Changing a nanobody against bacterial mannose-6-phosphate isomerase

The target is a bacterial mannose-6-phosphate isomerase of the cupin superfamily: MSEAVVSPVQRVRTVPKPWGHEEIFALVEGRFCGKTLHVKAGHSLSLQYHEVKEEVIAVQSGNALVEVGPDATALTELRLGPGDSLHLPPGMVHRVTAIDDLVLLEASTTELDDVVRLEDRYGREGTSAP

The starting nanobody, numbered sequentially along its chain, is: QVQLQESGGGSVQAGGSLRLSCVASGSILDILLMDWYRQAPGKQRELVAGILANGSATYGDFVKGRFTISRDNAKNTVYLQMDSLKPEDTAVYYCAALIRITAPHAERYWGHGTQVTVSS

Here is the predicted structure of the unmutated complex.
């Protein structure tokens, strides 16, 4: 029986975004992904849903306006602050807007290209581009 | 340009009431939310109440049911009804809003503030 091998220490990777940046601190393909999202005040993520990807978002700092619903015609609005968490199952339409400088935590499944953008304020509609 | 104009401040005795108003004017695409903040001398600015476009309201813990926020979307106006006022409520009250003009993102706008003074 082979012995357990210590995994190499890895540096957290930063991905630039039009609204700020994200840090992918965990990725085990086919199992789980963990991210920190840094959203500049007044900026918004796309109005989007996932076909398979399931996620939970939580506010670490700042405040978020979250539009969420089963389709784009049935959205409700929530104000989330530090310590608030929201489950986003597949098919759930959502958009996050930073009320002030926002740090979100995200735990998800690993389908990173599974994004259907319905609206995007940075010209990315219909794509999964970062 | 977008401007936020507060009104309705003044002096009252403890137990009294005031109604603050704030009007947003200028070129506005939409108003995502409107808030009231307050700041007493030597203290940090704190959220009093906020209201989303759908009417959902948030209140600071110190409010304890004494204040009511409402908005008139047609007039781009937010109101703060302040009842059972205490000397501790003495502060400058600021209107704030998250507003989108023409840019791809919204920005935070602030009014100049209105003084509320509650004497014992």
């Amino acid at each position: 029986m082979s012995e357990a091998v210590v995994s190499p220490v890895q540096r957290v990777r930063t991905v630039p975004k039009p609204w700020g940046h994200e840090e992918i601190f965990a990725l085990v393909e086919g199992r789980f992904c963990g991210k920190t999202l840094h959203v500049k005040a007044g900026h918004s993520l796309s109005l989007q849903y996932h076909e398979v990807k399931e996620e939970v978002i939580a506010v670490q700092s700042g405040n978020a306006l979250v539009e969420v619903g089963p389709d784009a015609t049935a959205l409700t609005e929530l104000r989330l602050g530090p310590g608030d968490s929201l489950h986003l199952p597949p098919g759930m339409v959502h958009r996050v807007t930073a009320i002030d400088d926002l740090v979100l935590l995200e735990a998800s499944t690993t389908e990173l290209d599974d994004v259907v953008r319905l609206e995007d304020r940075y010209g990315r509609e219909g794509t999964s581009a970062p | 340009q977008v401007q936020l104009q507060e009104s309705g401040g003044g002096s009252v005795q403890a137990g009294g009431s005031l109604r603050l108003s704030c009007v947003a004017s200028g070129s506005i695409l939409d108003i995502l939310l409107m808030d009231w903040y307050r700041q007493a001398p030597g203290k940090q600015r704190e959220l009093v109440a906020g209201i989303l476009a759908n009417g959902s309201a948030t209140y600071g813990d110190f409010v304890k049911g004494r204040f009511t926020i409402s908005r008139d979307n047609a007039k781009n106006t937010v109101y703060l009804q302040m009842d059972s006022l205490k000397p501790e409520d003495t502060a400058v009250y600021y209107c704030a809003a998250l507003i989108r003009i023409t840019a791809p993102h919204a920005e935070r706008y602030w009014g100049h503030g209105t003084q509320v003074t509650v004497s014992s």

Every structure and effect here comes from comparing computed predictions, and none is measured.

Q: Trial 1 makes L32I and T58I in the starting design, our first template. Is the prediction gain, loss or no change?

A: A large loss. In the template, L32 in CDR1 rests against target L65, and T58 in CDR2 grazes target R79. Isoleucine branches closer to the backbone than leucine and may fit less well, but the variant cannot be placed reliably, so neither change can be singled out.

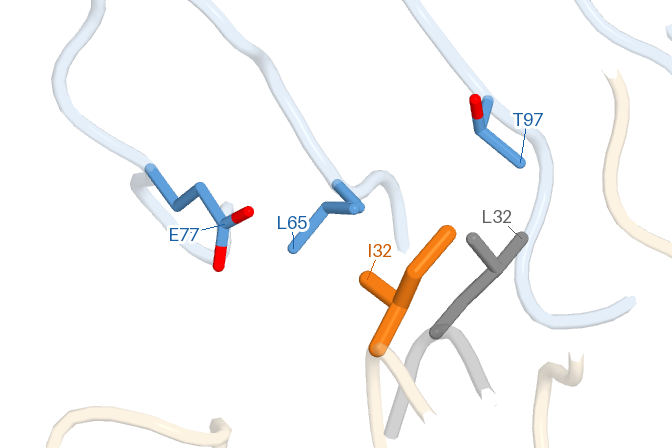
L32I near target L65, E77 and T97, with the old side chain gray, the new one orange and target residues blue. Only one of the repeated predictions is pictured each time, with dashes for its possible hydrogen bonds; only those that persist from model to model count as bonds in the text.

Q: Would L33Q and R100W, in trial 2, be expected to disrupt binding?

A: Yes, severely, and the binder's position becomes uncertain. Glutamine puts a polar amide where L33 makes a hydrophobic contact with target I99. In CDR3, tryptophan removes a positive charge near target R121 but brings a bulky ring. Either could be responsible.

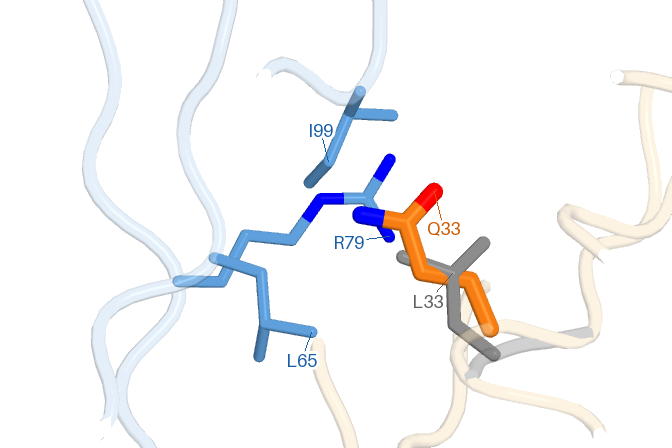
L33Q near target L65, R79 and I99, with the variant laid onto the template's pose.

Q: Trial 3 combines L52R, L98I and R100W. Are they predicted to be harmful or helpful?

A: Very harmful, apparently, with no dependable pose. L52 in CDR2 nestles among target L65, E77, L78 and R79, where arginine would crowd a charge into a close-fitting spot. L98I also reshapes a CDR3 contact with target I99, and the tryptophan is again a suspect.

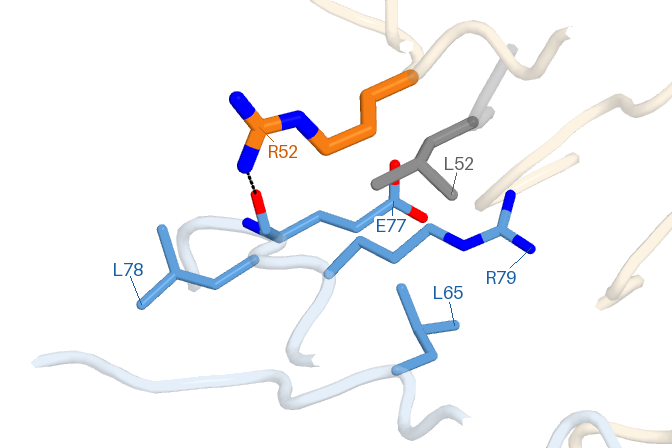
L52R among target L65, E77, L78 and R79.

Q: In trial 4, do S56R and H105Y predict a gain, a loss or no change?

A: A gain. S56 in CDR2 has no lasting contact, whereas the longer arginine hydrogen-bonds to the backbone of target E77 and lies along L78. In CDR3, Y105 keeps the histidine's contact with target H43, and neighboring P104 now meets target Y122. The added reach plausibly helps, though the two changes are not separated. Both enter the template.

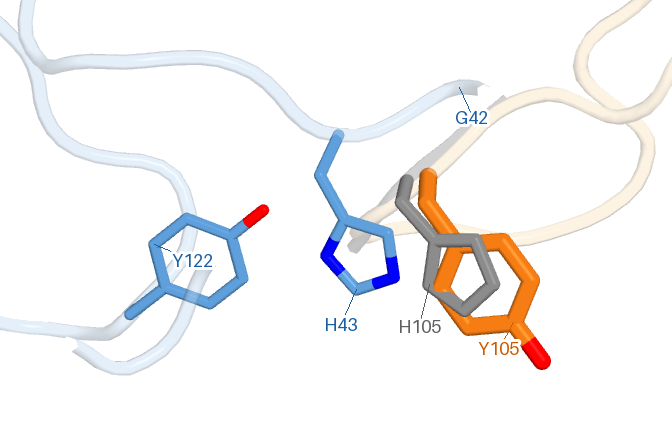
H105Y beside target G42, H43 and Y122.

Q: Trial 5 brings L33R and D35S. Would they disrupt modelled binding?

A: Yes, badly. Binder D35 forms a salt bridge with target R79, which serine cannot replace, and L33R puts a charge where leucine meets target I99. The variant finds no convincing placement, perhaps because it trades an attraction to R79 for a repulsion.

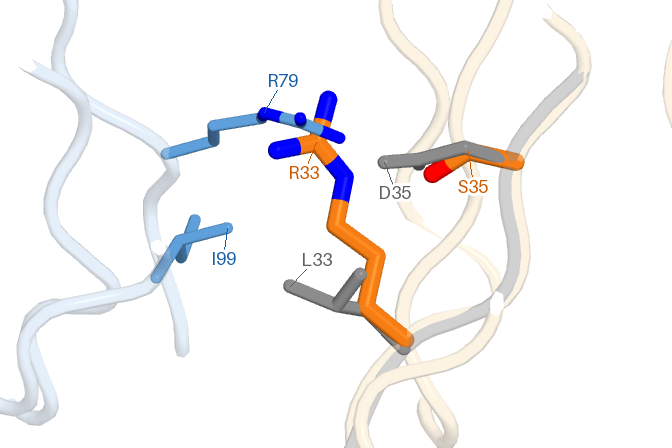
L33R and D35S near target R79 and I99, with the variant superposed on the template's pose.

Q: Do L98T and R100E look harmful or helpful in trial 6?

A: Strongly harmful, by prediction. Glutamate at binder position 100 might seem a natural partner for target R121, but no trustworthy pose emerges to show such a pairing. Threonine also shortens the hydrophobic side chain that reaches target I99, which could mask any benefit.

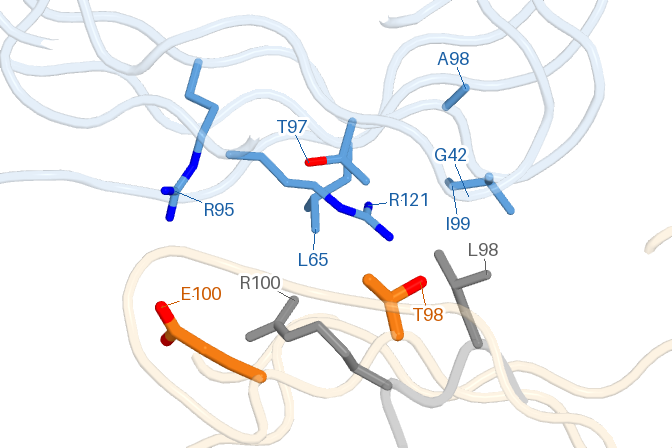
L98T and R100E, with target residues including R95, I99 and R121.

Q: Trial 7 tries R100Y and R108M. Is the computed result gain, loss or no change?

A: Gain. Both CDR3 arginines sit near like charges, R100 by target R121 and R108 by target R79. Y100 instead leans against R121 and hydrogen-bonds to it and to target S44, while neutral M108 just brushes target I99. Less repulsion and new hydrogen bonds are both likely contributors. The template takes both changes.

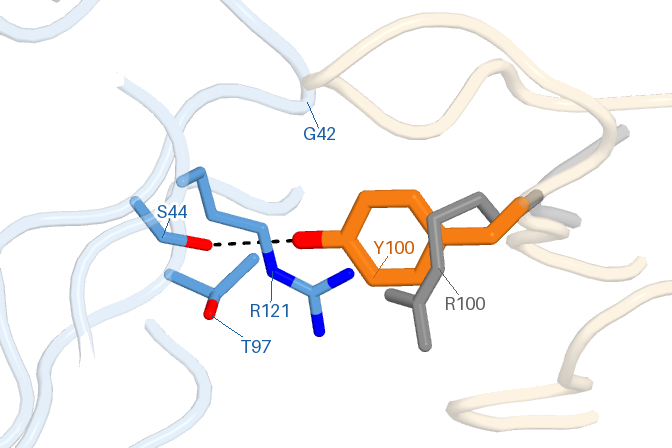
R100Y with target G42, S44, T97 and R121.

Q: Are A57T and P104D, in trial 8, predicted to disrupt binding?

A: Yes, heavily. Binder position 57 makes no steady contact before or after. P104 lies against target R121 and Y122, but the binder shifts and D104 ends up near the like charge of target E119. L98 loses target I99, and Y100 loses its hydrogen bond to target S44. Removing proline's rigid ring may let the loop rearrange.

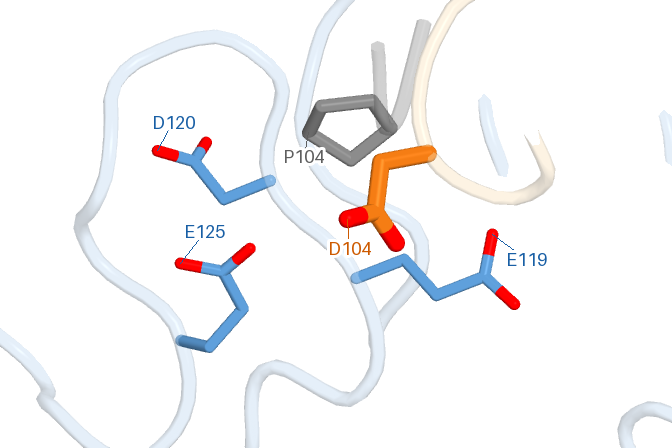
P104D near target E119, D120 and E125, with the old binder laid onto the new pose.

Q: Trial 9 pairs I101R with P104D. Harmful or helpful, in the prediction?

A: Harmful, apparently. Neither side chain at binder position 101 holds a target contact. D104 stays against target R121 but gives up Y122, and the pose moves. Y105 gains target G42, which seems not to offset two lost hydrogen bonds, from the A53 backbone to target E77 and from Y100 to target S44.

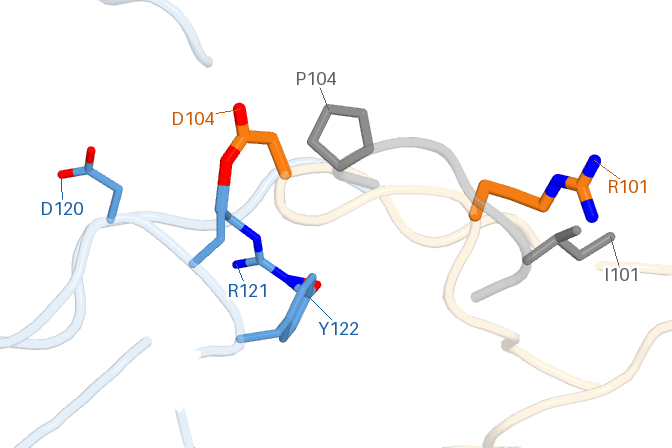
P104D and I101R with target D120, R121 and Y122.

Q: Should we expect gain, loss or no change from L33W and A53Y in trial 10?

A: A large loss, and the pose is unresolved. Binder L33 touches target I99, and A53 hydrogen-bonds through its backbone to target E77. Both become large aromatics, which may leave too little room for CDR1 and CDR2 to approach.

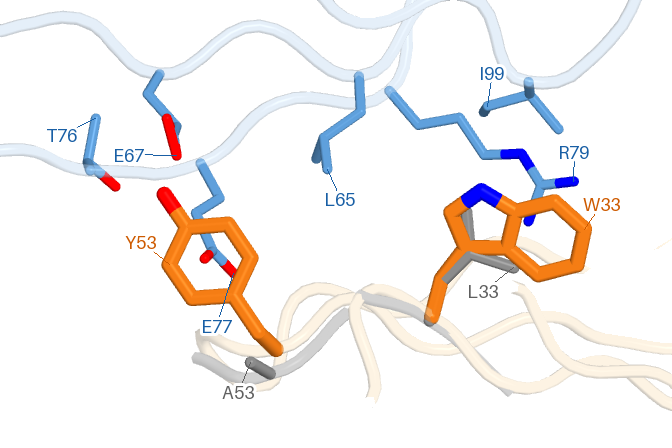
L33W and A53Y near target L65, E77, R79 and I99, with the variant laid onto the template's pose.

Q: Would trial 11's D35E, L98Y and A106S disrupt the predicted binding?

A: Yes, greatly, leaving no reliable arrangement. Glutamate keeps the charge that pairs with target R79 but lengthens its reach. Tyrosine adds bulk at target I99, and serine adds a hydroxyl where the backbones of binder A106 and target G42 hydrogen-bond. All three side chains grow, so crowding is plausible.

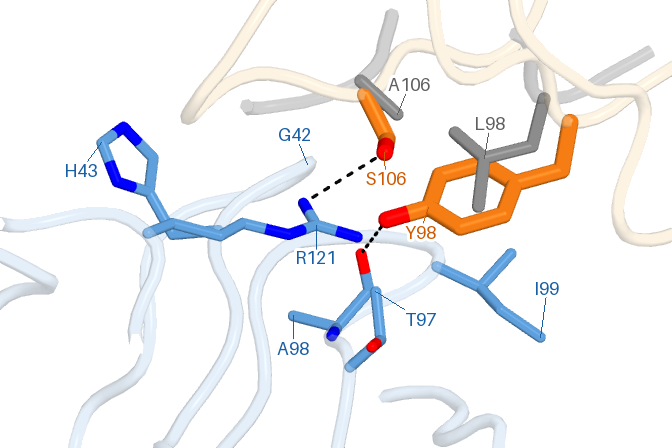
L98Y and A106S, with target residues including G42, H43 and I99.

Q: In trial 12, are N54Y and P104D computed to harm or help?

A: They harm considerably. N54 in CDR2 sits against target E77, with hydrogen bonds involving both residues' backbones, whereas tyrosine hardly reaches it. D104 only skims target H43, R121 and Y122. The contacts thus loosen in two loops at once.

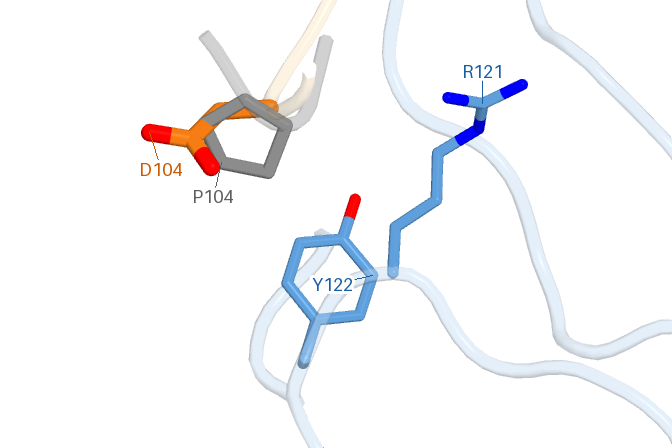
P104D beside target R121 and Y122.

Q: Trial 13 makes L32I and A106Q. Does the prediction show gain, loss or no change?

A: A steep loss, with the binding geometry in doubt. L32I again alters the contact with target L65, and glutamine may be too long where binder A106 approaches the backbone of target G42. L32I is shared with trial 1, which makes it suspect without isolating it.

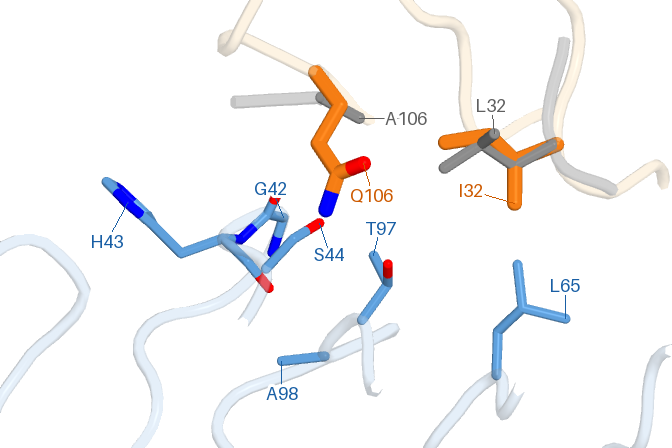
A106Q and L32I near target G42, H43 and L65, with the variant superposed on the template's pose.

Q: Would L33A and A53G, in trial 14, be expected to disrupt binding?

A: Yes, they weaken it. A33 scarcely reaches target I99, and the more flexible G53 loses the backbone hydrogen bond to target E77. Binder M108 moves against I99, seemingly without making up the difference. Smaller side chains preserve a pose here but appear to fill the interface less well.

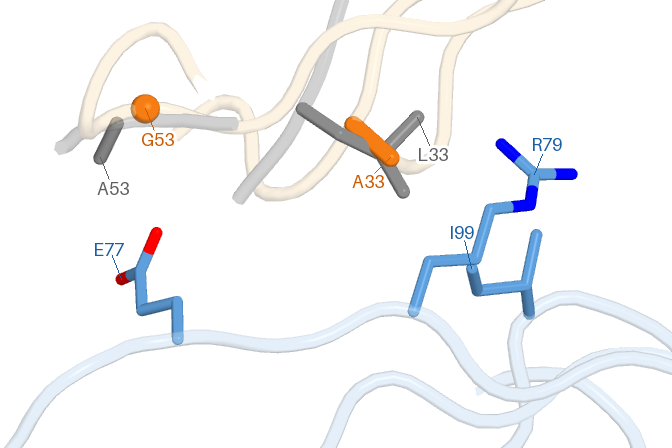
L33A and A53G with target E77, R79 and I99.

Q: Trial 15 has G50A and N54A. Is their predicted effect harmful or helpful?

A: Very harmful, apparently. In CDR2, A50 presses on target R79, which glycine only grazes. A54 keeps its backbone hydrogen bond to target E77 but loses the asparagine's other contacts there. Together with trial 12, this suggests the amide matters, although the new methyl could also disturb R79.

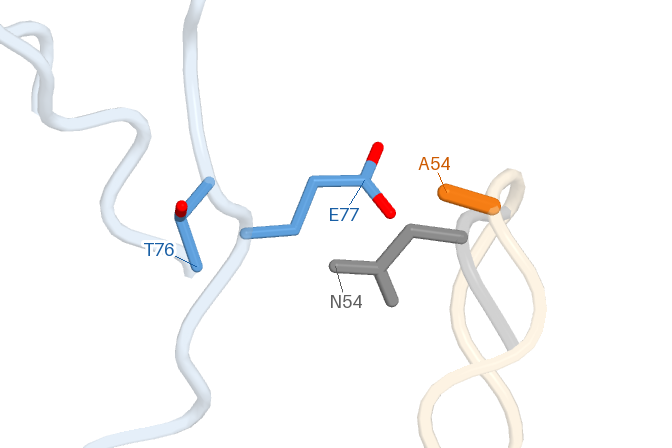
N54A beside target T76 and E77.

Q: Gain, loss or no change from L33W and D35Q, as modelled in trial 16?

A: A large loss, with no credible placement. Glutamine can hydrogen-bond but lacks the charge for a salt bridge with target R79, and tryptophan again adds bulk at target I99. Either could undermine CDR1.

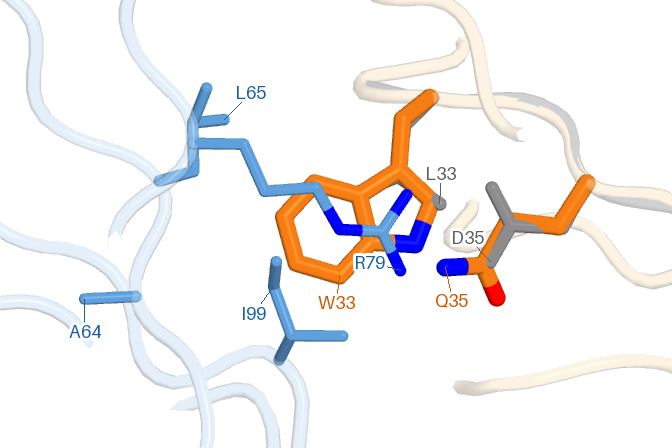
L33W and D35Q near target L65, R79 and I99, with the variant laid onto the template's pose.

Q: Trial 17 combines Y100R, I101R and P104D. Would they disrupt predicted binding?

A: No, they enhance it, and all three are kept. Where Y100 engages target S44 and R121, R100 forms a salt bridge with target E67 and hydrogen-bonds to S44 and T97, despite the like charge of R95 nearby. D104 trades the proline's contacts with target R121 and Y122 for a backbone-to-backbone hydrogen bond with S44. R101 still has no steady partner.

Elsewhere, the backbone of binder A103 bonds to target R95, and Y105 meets target G42. N54 gains a hydrogen bond to target E77, while the backbone bonds from A53 and N54 to E77 disappear, as does L98's contact with target I99.

This variant differs from trial 9 only at position 100, so arginine there turns a loss into a gain. Yet the same arginine in the starting design merely sits near target R121. The changes at 101 and 104 may let the loop present it to target E67.

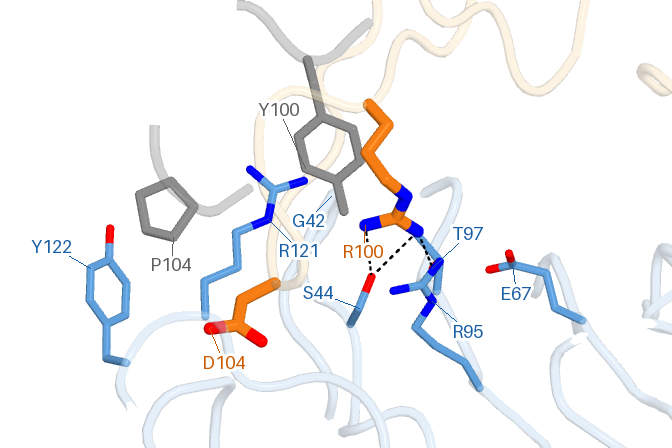
Y100R and P104D, with target residues including S44, E67, R95, T97 and R121.

The best design overall comes from trial 17. It carries S56R, I101R, P104D, H105Y and R108M, with position 100 back to arginine. Its interface is confidently modelled, and it is predicted to bind far better than the start: QVQLQESGGGSVQAGGSLRLSCVASGSILDILLMDWYRQAPGKQRELVAGILANGRATYGDFVKGRFTISRDNAKNTVYLQMDSLKPEDTAVYYCAALIRRTADYAEMYWGHGTQVTVSS

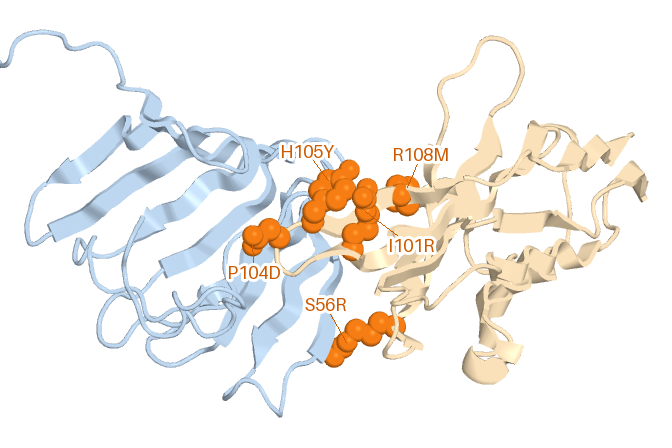
The whole final complex, with the target pale blue, the binder pale orange and side chains that differ from the start as orange spheres.

What does this target want from a binder? The predictions favor leucines at 32, 33 and 52 against the target's strand surface around L65 and L78 and the loop residue I99, with aspartate at 35 pairing with target R79. In CDR2 they favor asparagine at 54, hydrogen-bonding to target T76 and E77, and a long arginine at 56 reaching the E77 backbone.

In CDR3 they favor arginine at 100, directed at target E67 in the company of R101 and D104. Tyrosine at 105 lies against target G42 and H43, the backbones of 104 and 106 bond to target S44 and G42, and position 108 is neutral.

They disfavor added bulk or charge at the leucine contacts, replacing D35, N54 or the small A106, and introducing D104 while position 100 is tyrosine. Because every trial makes several changes, these preferences are firmer for combinations than for single residues.